Ranking nanobody variants against an Lrp/AsnC family regulator

The target is an Lrp/AsnC family transcriptional regulator from Pseudomonadota.

Target sequence: MNDIDRKIIALLRDNARLPISELAKKTGVSRVTLQKRIRLLESSGEIAGYTVRLKPQQDDRIRAWMSIAVEGNKAAAIIQDLRGEPAIATLHTTNGRWDILVEIHCDTLGKFDSLLGRIRRIPGVANSETSILLSTRKV

Starting nanobody, numbered sequentially along the chain: EVQLVESGGGLVQPGRSLTLSCAASGFTIIYKLMGWYRQAPGKQRELVAAIQLGKTFYADSVKGRFTISRDNAKNSIYLQMNSLRPEDTALYYCAALIAGKGGGDYWGQGTQVTVSS

A model of the two together, with the target as the first chain:
């Protein structure tokens, strides 16, 4: 990926709806060249896709981090079980007092409590601790 | 050592109100996930309300009727229960999700709420 491609990507990350004429002005590169480079970035997978950023919604969803201590050599089986859980948004391995960290998104308090109970009952889960995410200060 | 002491339960008529209290000792509640569970005879324990700092959550069955609150100076949480119904009859437990095997590892003896029609 060359320097022109990096500049194109930086401009599109800021505003993906820039007209090709504005992008040409900002990069100093012809419209034809830009279209070719963008098509190459998309077809190669360097640009995996485009999305929209929505304004923050009033969300009654429960967001939480759960720390899990694993007993013995059970980590792989626990991870496999947790990977199948739709309410788990991210799953991480770590070291120290805890072995696994998960981010949980649940729609209702009942589903949240049920999930905590189910995870506790997975063979090899020794301990867990859960903290509700109050606010996100950096994304 | 951690202790949670519930109070405020009793016998009330449908449509009335009760306030449950939970005094915590052995830890500071200010940053902890705290909750009220209830268990009716023959049923599984249900988490009905939870609070952490200024954020509160409620089970659908009690939303709009129950309010959880916290008093940091008294190291206590409360459950204001309005418009009580016979199905709210249960043993109510205060709980702290601090550590251990899943949520609610620390809770008290419970306080009985009976709503009699």

Nothing here is measured in a lab: every structure and outcome is a computed prediction.

The first mutant combines F57T, Y58F and A59R in CDR2. With these swaps included, the binder is predicted to underperform the template, meaning the best design so far, here the starting sequence. Binder F57 originally rests against target I62 and I132, while binder Y58 and A59 graze target L109. The mutant cannot be placed reliably. A small, polar threonine may cover that greasy patch poorly, but any of the swaps could be responsible.

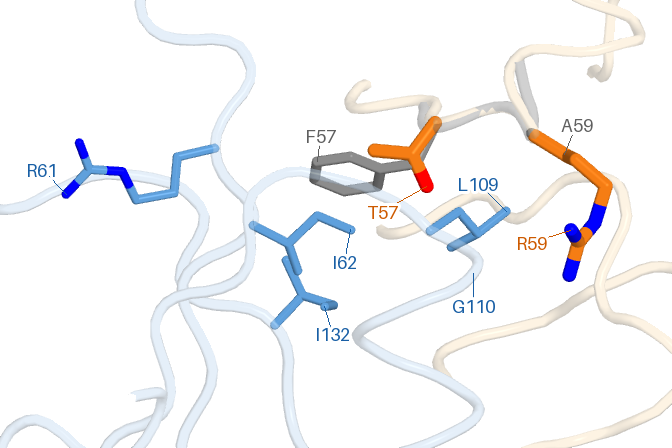
F57T and A59R overlaid on the template's pose near target I62, L109 and I132, with old side chains gray, new ones orange and target residues blue. Here and below, any dashes link polar atoms that lie close in one sampled model; some don't hold up in repeat predictions, and the text doesn't count them.

Next come F57E and K101L, and this mutant's affinity is estimated to be lower than the template's. Binder K101, in CDR3, lies against target R120 beforehand, and no dependable pose emerges afterward. A charged glutamate would plausibly be costly beside target I62 and I132, though its effect cannot be separated from the loss of the lysine.

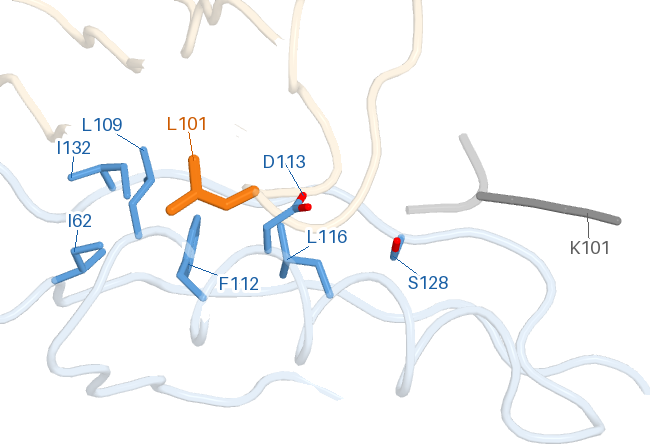
K101L overlaid on the template's pose, with target residues including D113, L116 and S128.

I30S, L97F and G104S together give what is predicted to be a better binder than the template. In CDR3, L97 only brushes target L116 and T130, whereas F97 settles against L116. Binder positions 30 and 104 make no consistent contact before or after. Elsewhere, binder K32 gains a salt bridge to target E129, and binder G100 a backbone hydrogen bond to target N127. The larger ring filling hydrophobic space is the most direct explanation, although it is not tested alone. This mutant becomes the template.

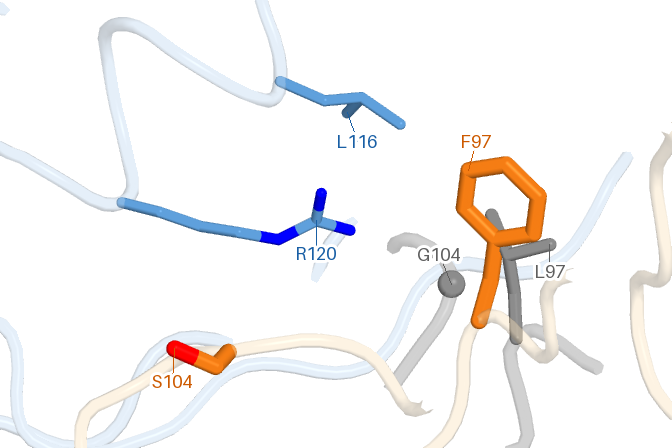
L97F and G104S with target L116 and R120.

For A50M with K55G, both in CDR2, the computed call is weakened binding. Binder A50 hardly reaches target L109, and methionine extends to both L109 and F112. Meanwhile, glycine gives up most of the contact binder K55 has with target L134, and the bond from binder G100 to target N127 disappears. These losses may outweigh the added packing, or the methionine may itself shift the fit.

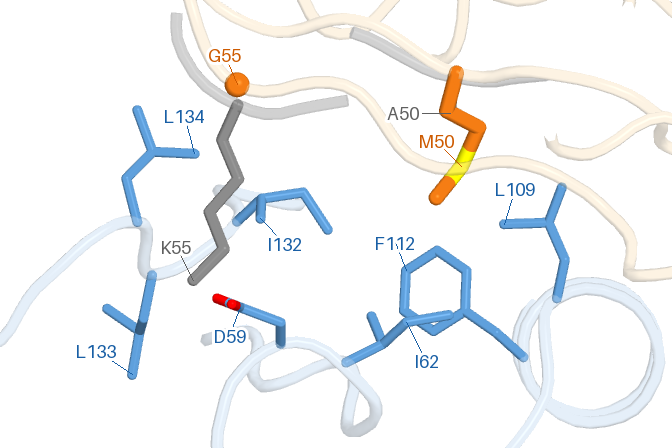
A50M and K55G with target L109, F112 and L134.

The CDR3 pair I98L and D105M seems, in the prediction, highly unfavorable to binding. In the template, binder I98 skims target S128 and E129, and binder D105 forms a salt bridge with target R120. The mutant's placement is too uncertain to read contacts from. Methionine cannot make that salt bridge, and leucine branches differently from isoleucine, which could alter the loop's shape. Either might contribute.

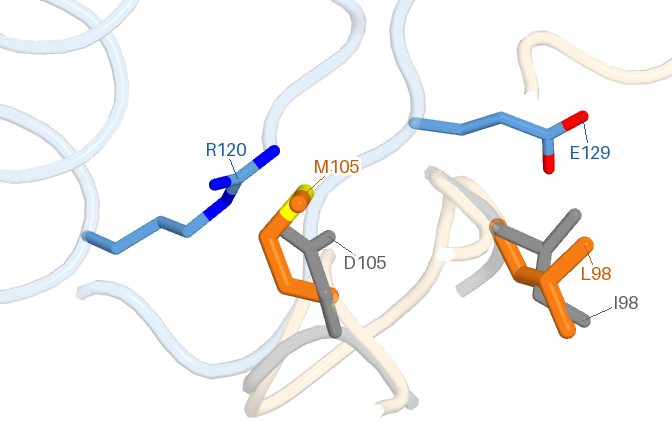
I98L and D105M overlaid on the template's pose, with target R120 and E129.

According to the prediction, A99D makes the binder worse at holding the target. This CDR3 alanine sits lightly among target R97, W98, N127, S128 and E129, and with aspartate there is no trustworthy pose. Since the swap comes alone, the effect belongs to position 99. The site may be too tight for a larger, charged group, particularly with the target's acidic E129 nearby.

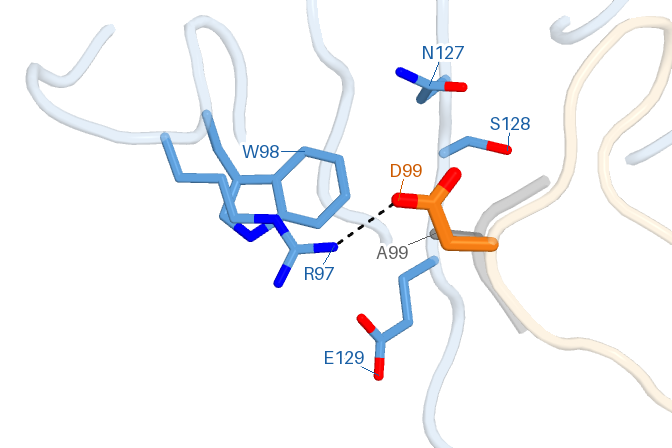
A99D with target R97, W98, N127, S128 and E129.

As long as it carries L33Y, Y58F and F97Y, the binder is expected to fall far short of the template. Binder L33, in CDR1, nestles against target F112, T130 and I132, binder F97 against target L116, and binder Y58 just reaches target L109. No convincing complex is modelled for the mutant. Extra bulk at 33, or a hydroxyl pushed into nonpolar surroundings at 33 or 97, could explain this.

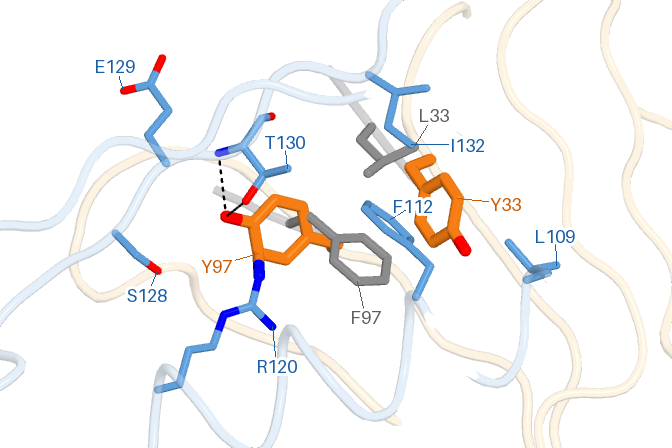
L33Y and F97Y with target residues including F112, T130 and I132.

The F57L mutant's affinity is predicted to be higher than the template's. Leucine keeps the contacts with target I62 and I132 and adds target L109, although binder Q52 stops packing against I132. A branched aliphatic side chain apparently fits among these hydrophobic residues better than a flat ring does, despite being smaller. F57L is carried forward.

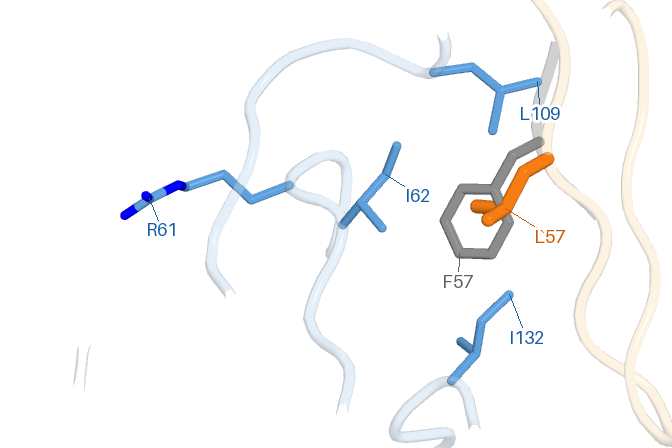
F57L with target R61, I62, L109 and I132.

With A59V, I98H and G100H, expect a poorer binder than the template. Binder position 59 stays at the fringe of target L109. Binder H98 leans on target E129 more than isoleucine does, but H100 loses the glycine's backbone hydrogen bond to target N127 and only grazes it and its neighbor A126. The loop may need glycine's flexibility at 100, though the combination leaves that unproven.

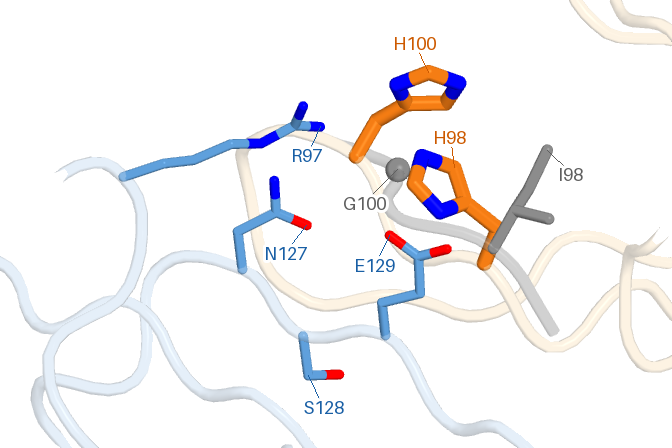
I98H and G100H with target R97, N127, S128 and E129.

For K32Y with L57V, the computed call is greatly weakened binding. Valine reaches the same target residues as leucine: I62, L109 and I132. In CDR1, however, tyrosine reduces the salt bridge with target E129 to a glancing contact, and binder G100 loses its bond to target N127. The missing positive charge is the likelier cause, but the shorter valine could also matter.

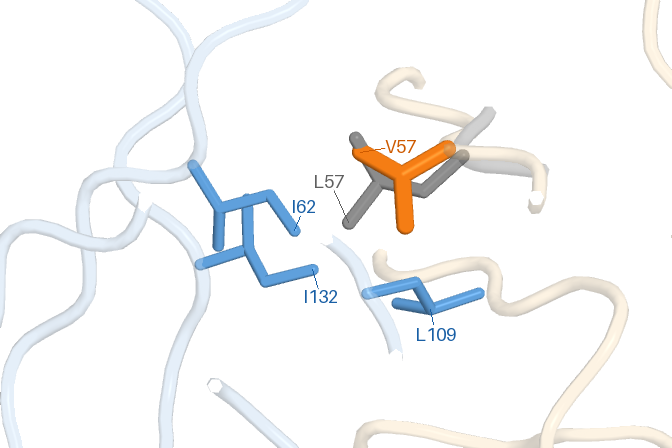
L57V with target I62, L109 and I132.

Placing K32H, L57W and G103N in the template appears strongly unfavorable to predicted binding. The mutant has no reliable pose, so only the old contacts offer clues. Histidine, mostly neutral, replaces the lysine paired with target E129, and bulky tryptophan replaces the leucine among target I62, L109 and I132. Asparagine adds a side chain where binder G103 passes close to target R120, A126 and S128. Each is a plausible liability.

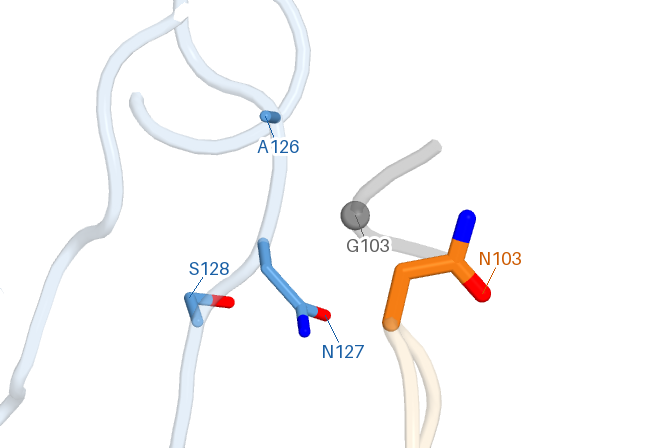
G103N with target A126, N127 and S128.

By the prediction, S104G leaves the binder about as good at holding the target as before. Binder S104 has no lasting contact, and the restored glycine only brushes target R120, which fits so little change. The template keeps its serine.

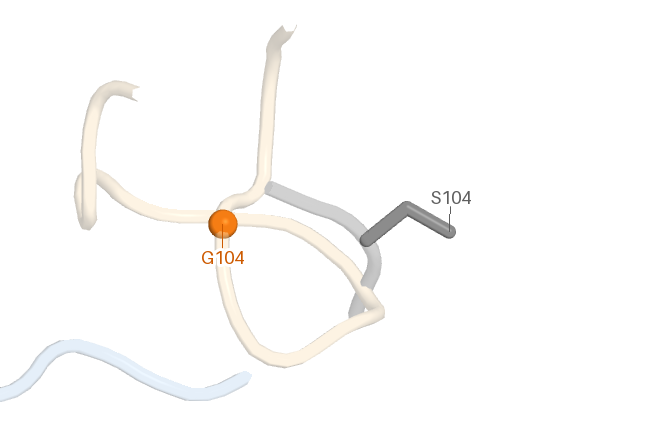
S104G, with the old binder overlaid on the new pose.

With S104G and D105Q both included, the binder is predicted to outbind the template by a wide margin. Binder D105 by now scarcely reaches target R120, whereas Q105 lies against it and hydrogen bonds to it. Backbone hydrogen bonds also appear from binder G104 to target N127, from binder G103 to target S128, and between the main chains of binder F97 and target T130. Since S104G alone changes little, the gain points to D105Q, possibly helped by the glycine. Glutamine may let CDR3 lie closer along the target's strand. Both swaps enter the template.

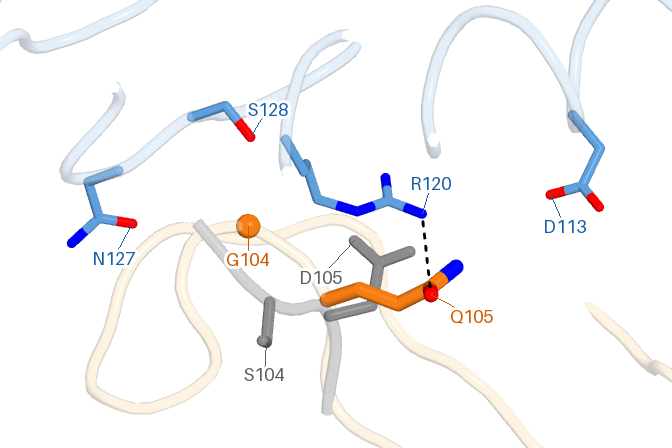
S104G and D105Q with target R120, N127 and S128, the old binder overlaid on the new pose.

The Q105E mutant's computed affinity is far lower than the template's. Glutamate stays against target R120 and forms a salt bridge with it. But binder F97 moves from target L116 to R120 and loses its main-chain bond to target T130, and binder G103 loses its bond to target S128. Glutamate and glutamine are nearly the same size, so charge or hydrogen bonding pattern probably decides this. An attractive ion pair can come at the expense of the surrounding loop.

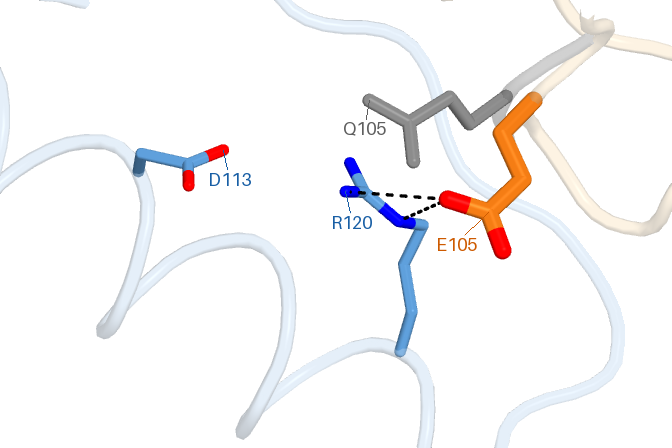
Q105E with target D113 and R120.

Y58F, I98Q and G100H together make a poorer binder in the prediction. Binder positions 58 and 98 touch the target only lightly before and after, and H100 again gives up the backbone bond to target N127. Binder K101 gains a main-chain bond to target A126, and binder A99 trades target W98 for R120. Hydrogen bonds from binder Q52 to target S131 and from binder F97 to target T130 are lost. This suggests a shifted loop, with no single swap clearly to blame.

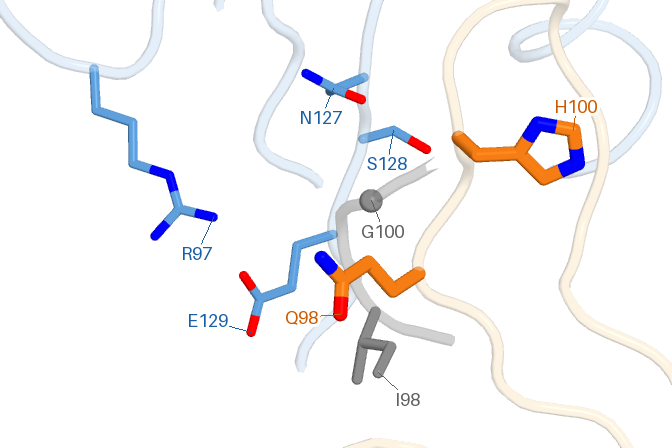
I98Q and G100H with target R97, N127, S128 and E129.

For K32H alone, the computed verdict is much weaker binding. Lysine forms the salt bridge with target E129, and with histidine the binder can no longer be positioned with confidence. This isolates position 32 and agrees with both earlier mutants that replace it: the site seems to need lysine's reach and positive charge.

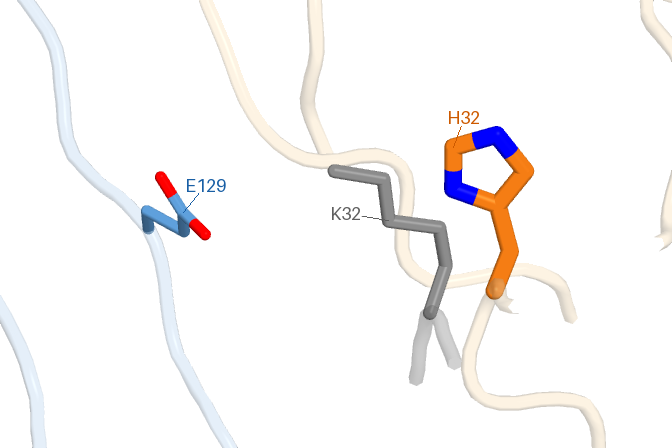
K32H with target E129.

G103R, G104Q and Q105D, modelled together in the template, look unfavorable to binding. Binder R103 and D105 make no consistent contact, and Q104 merely skims target N127. The hydrogen bonds these positions make to target S128, N127 and R120 all go, as does the main-chain bond between binder A99 and target S128. Side chains in place of the glycines may hold the loop off the strand, though losing Q105 could be enough.

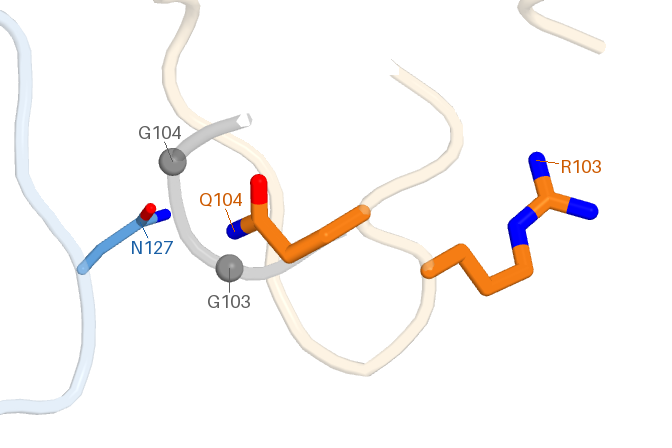
G103R and G104Q with target N127, the old binder overlaid on the new pose.

According to the prediction, Y58L with A59I makes the binder neither clearly better nor worse at holding the target. Binder position 58 still just grazes target L109, while I59 makes fuller contact with it than alanine does. The contacts do not explain why that brings no gain, and the template stays as it is.

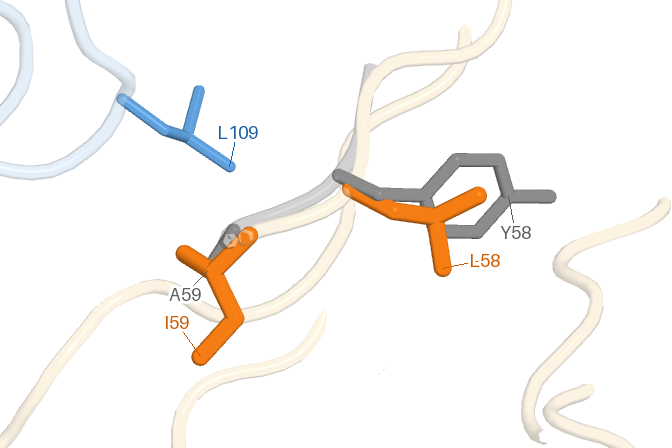
Y58L and A59I with target L109.

The best design overall is the template obtained with S104G and D105Q. It differs from the start by I30S, F57L, L97F and D105Q, with position 104 back at glycine. It is predicted to bind far better than the start, and confidence in its modelled interface is moderate.

Final sequence: EVQLVESGGGLVQPGRSLTLSCAASGFTISYKLMGWYRQAPGKQRELVAAIQLGKTLYADSVKGRFTISRDNAKNSIYLQMNSLRPEDTALYYCAAFIAGKGGGQYWGQGTQVTVSS

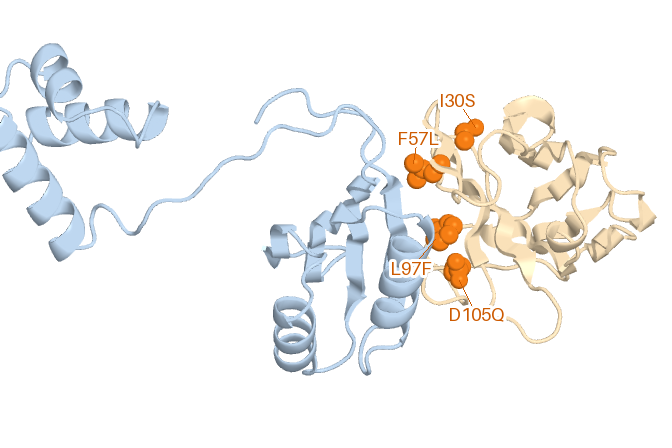
The whole final complex, with the target pale blue, the binder pale orange and side chains that differ from the start as orange spheres.

The predictions favor a binder that covers the target's hydrophobic surface with side chains of the fitting size. That means binder L33 against target F112, T130 and I132, binder L57 among target I62, L109 and I132, and binder F97 on target L116. Around these, binder Y37 and L47 meet the target helix carrying L109 and D113, binder Q52 hydrogen bonds to target S131 and I132, and binder L53 and K55 cover target L134. Of this outer group only K55 is varied, so the others' preferences are untested.

Along the target strand from N127 to T130, the predictions favor a CDR3 that bonds through its backbone, with small residues at A99, G100, G103 and G104. They also favor lysine at binder position 32, opposite target E129, and neutral glutamine at 105, opposite target R120.

The clearest things to avoid, on these predictions, are replacing binder K32 and putting an acid at 99 or 105. Combined swaps also argue, less firmly, against polar or oversized residues at 57, tyrosines at 33 and 97, and large side chains in place of those CDR3 glycines. An added contact tends not to pay when the loop loses its backbone bonds to the strand.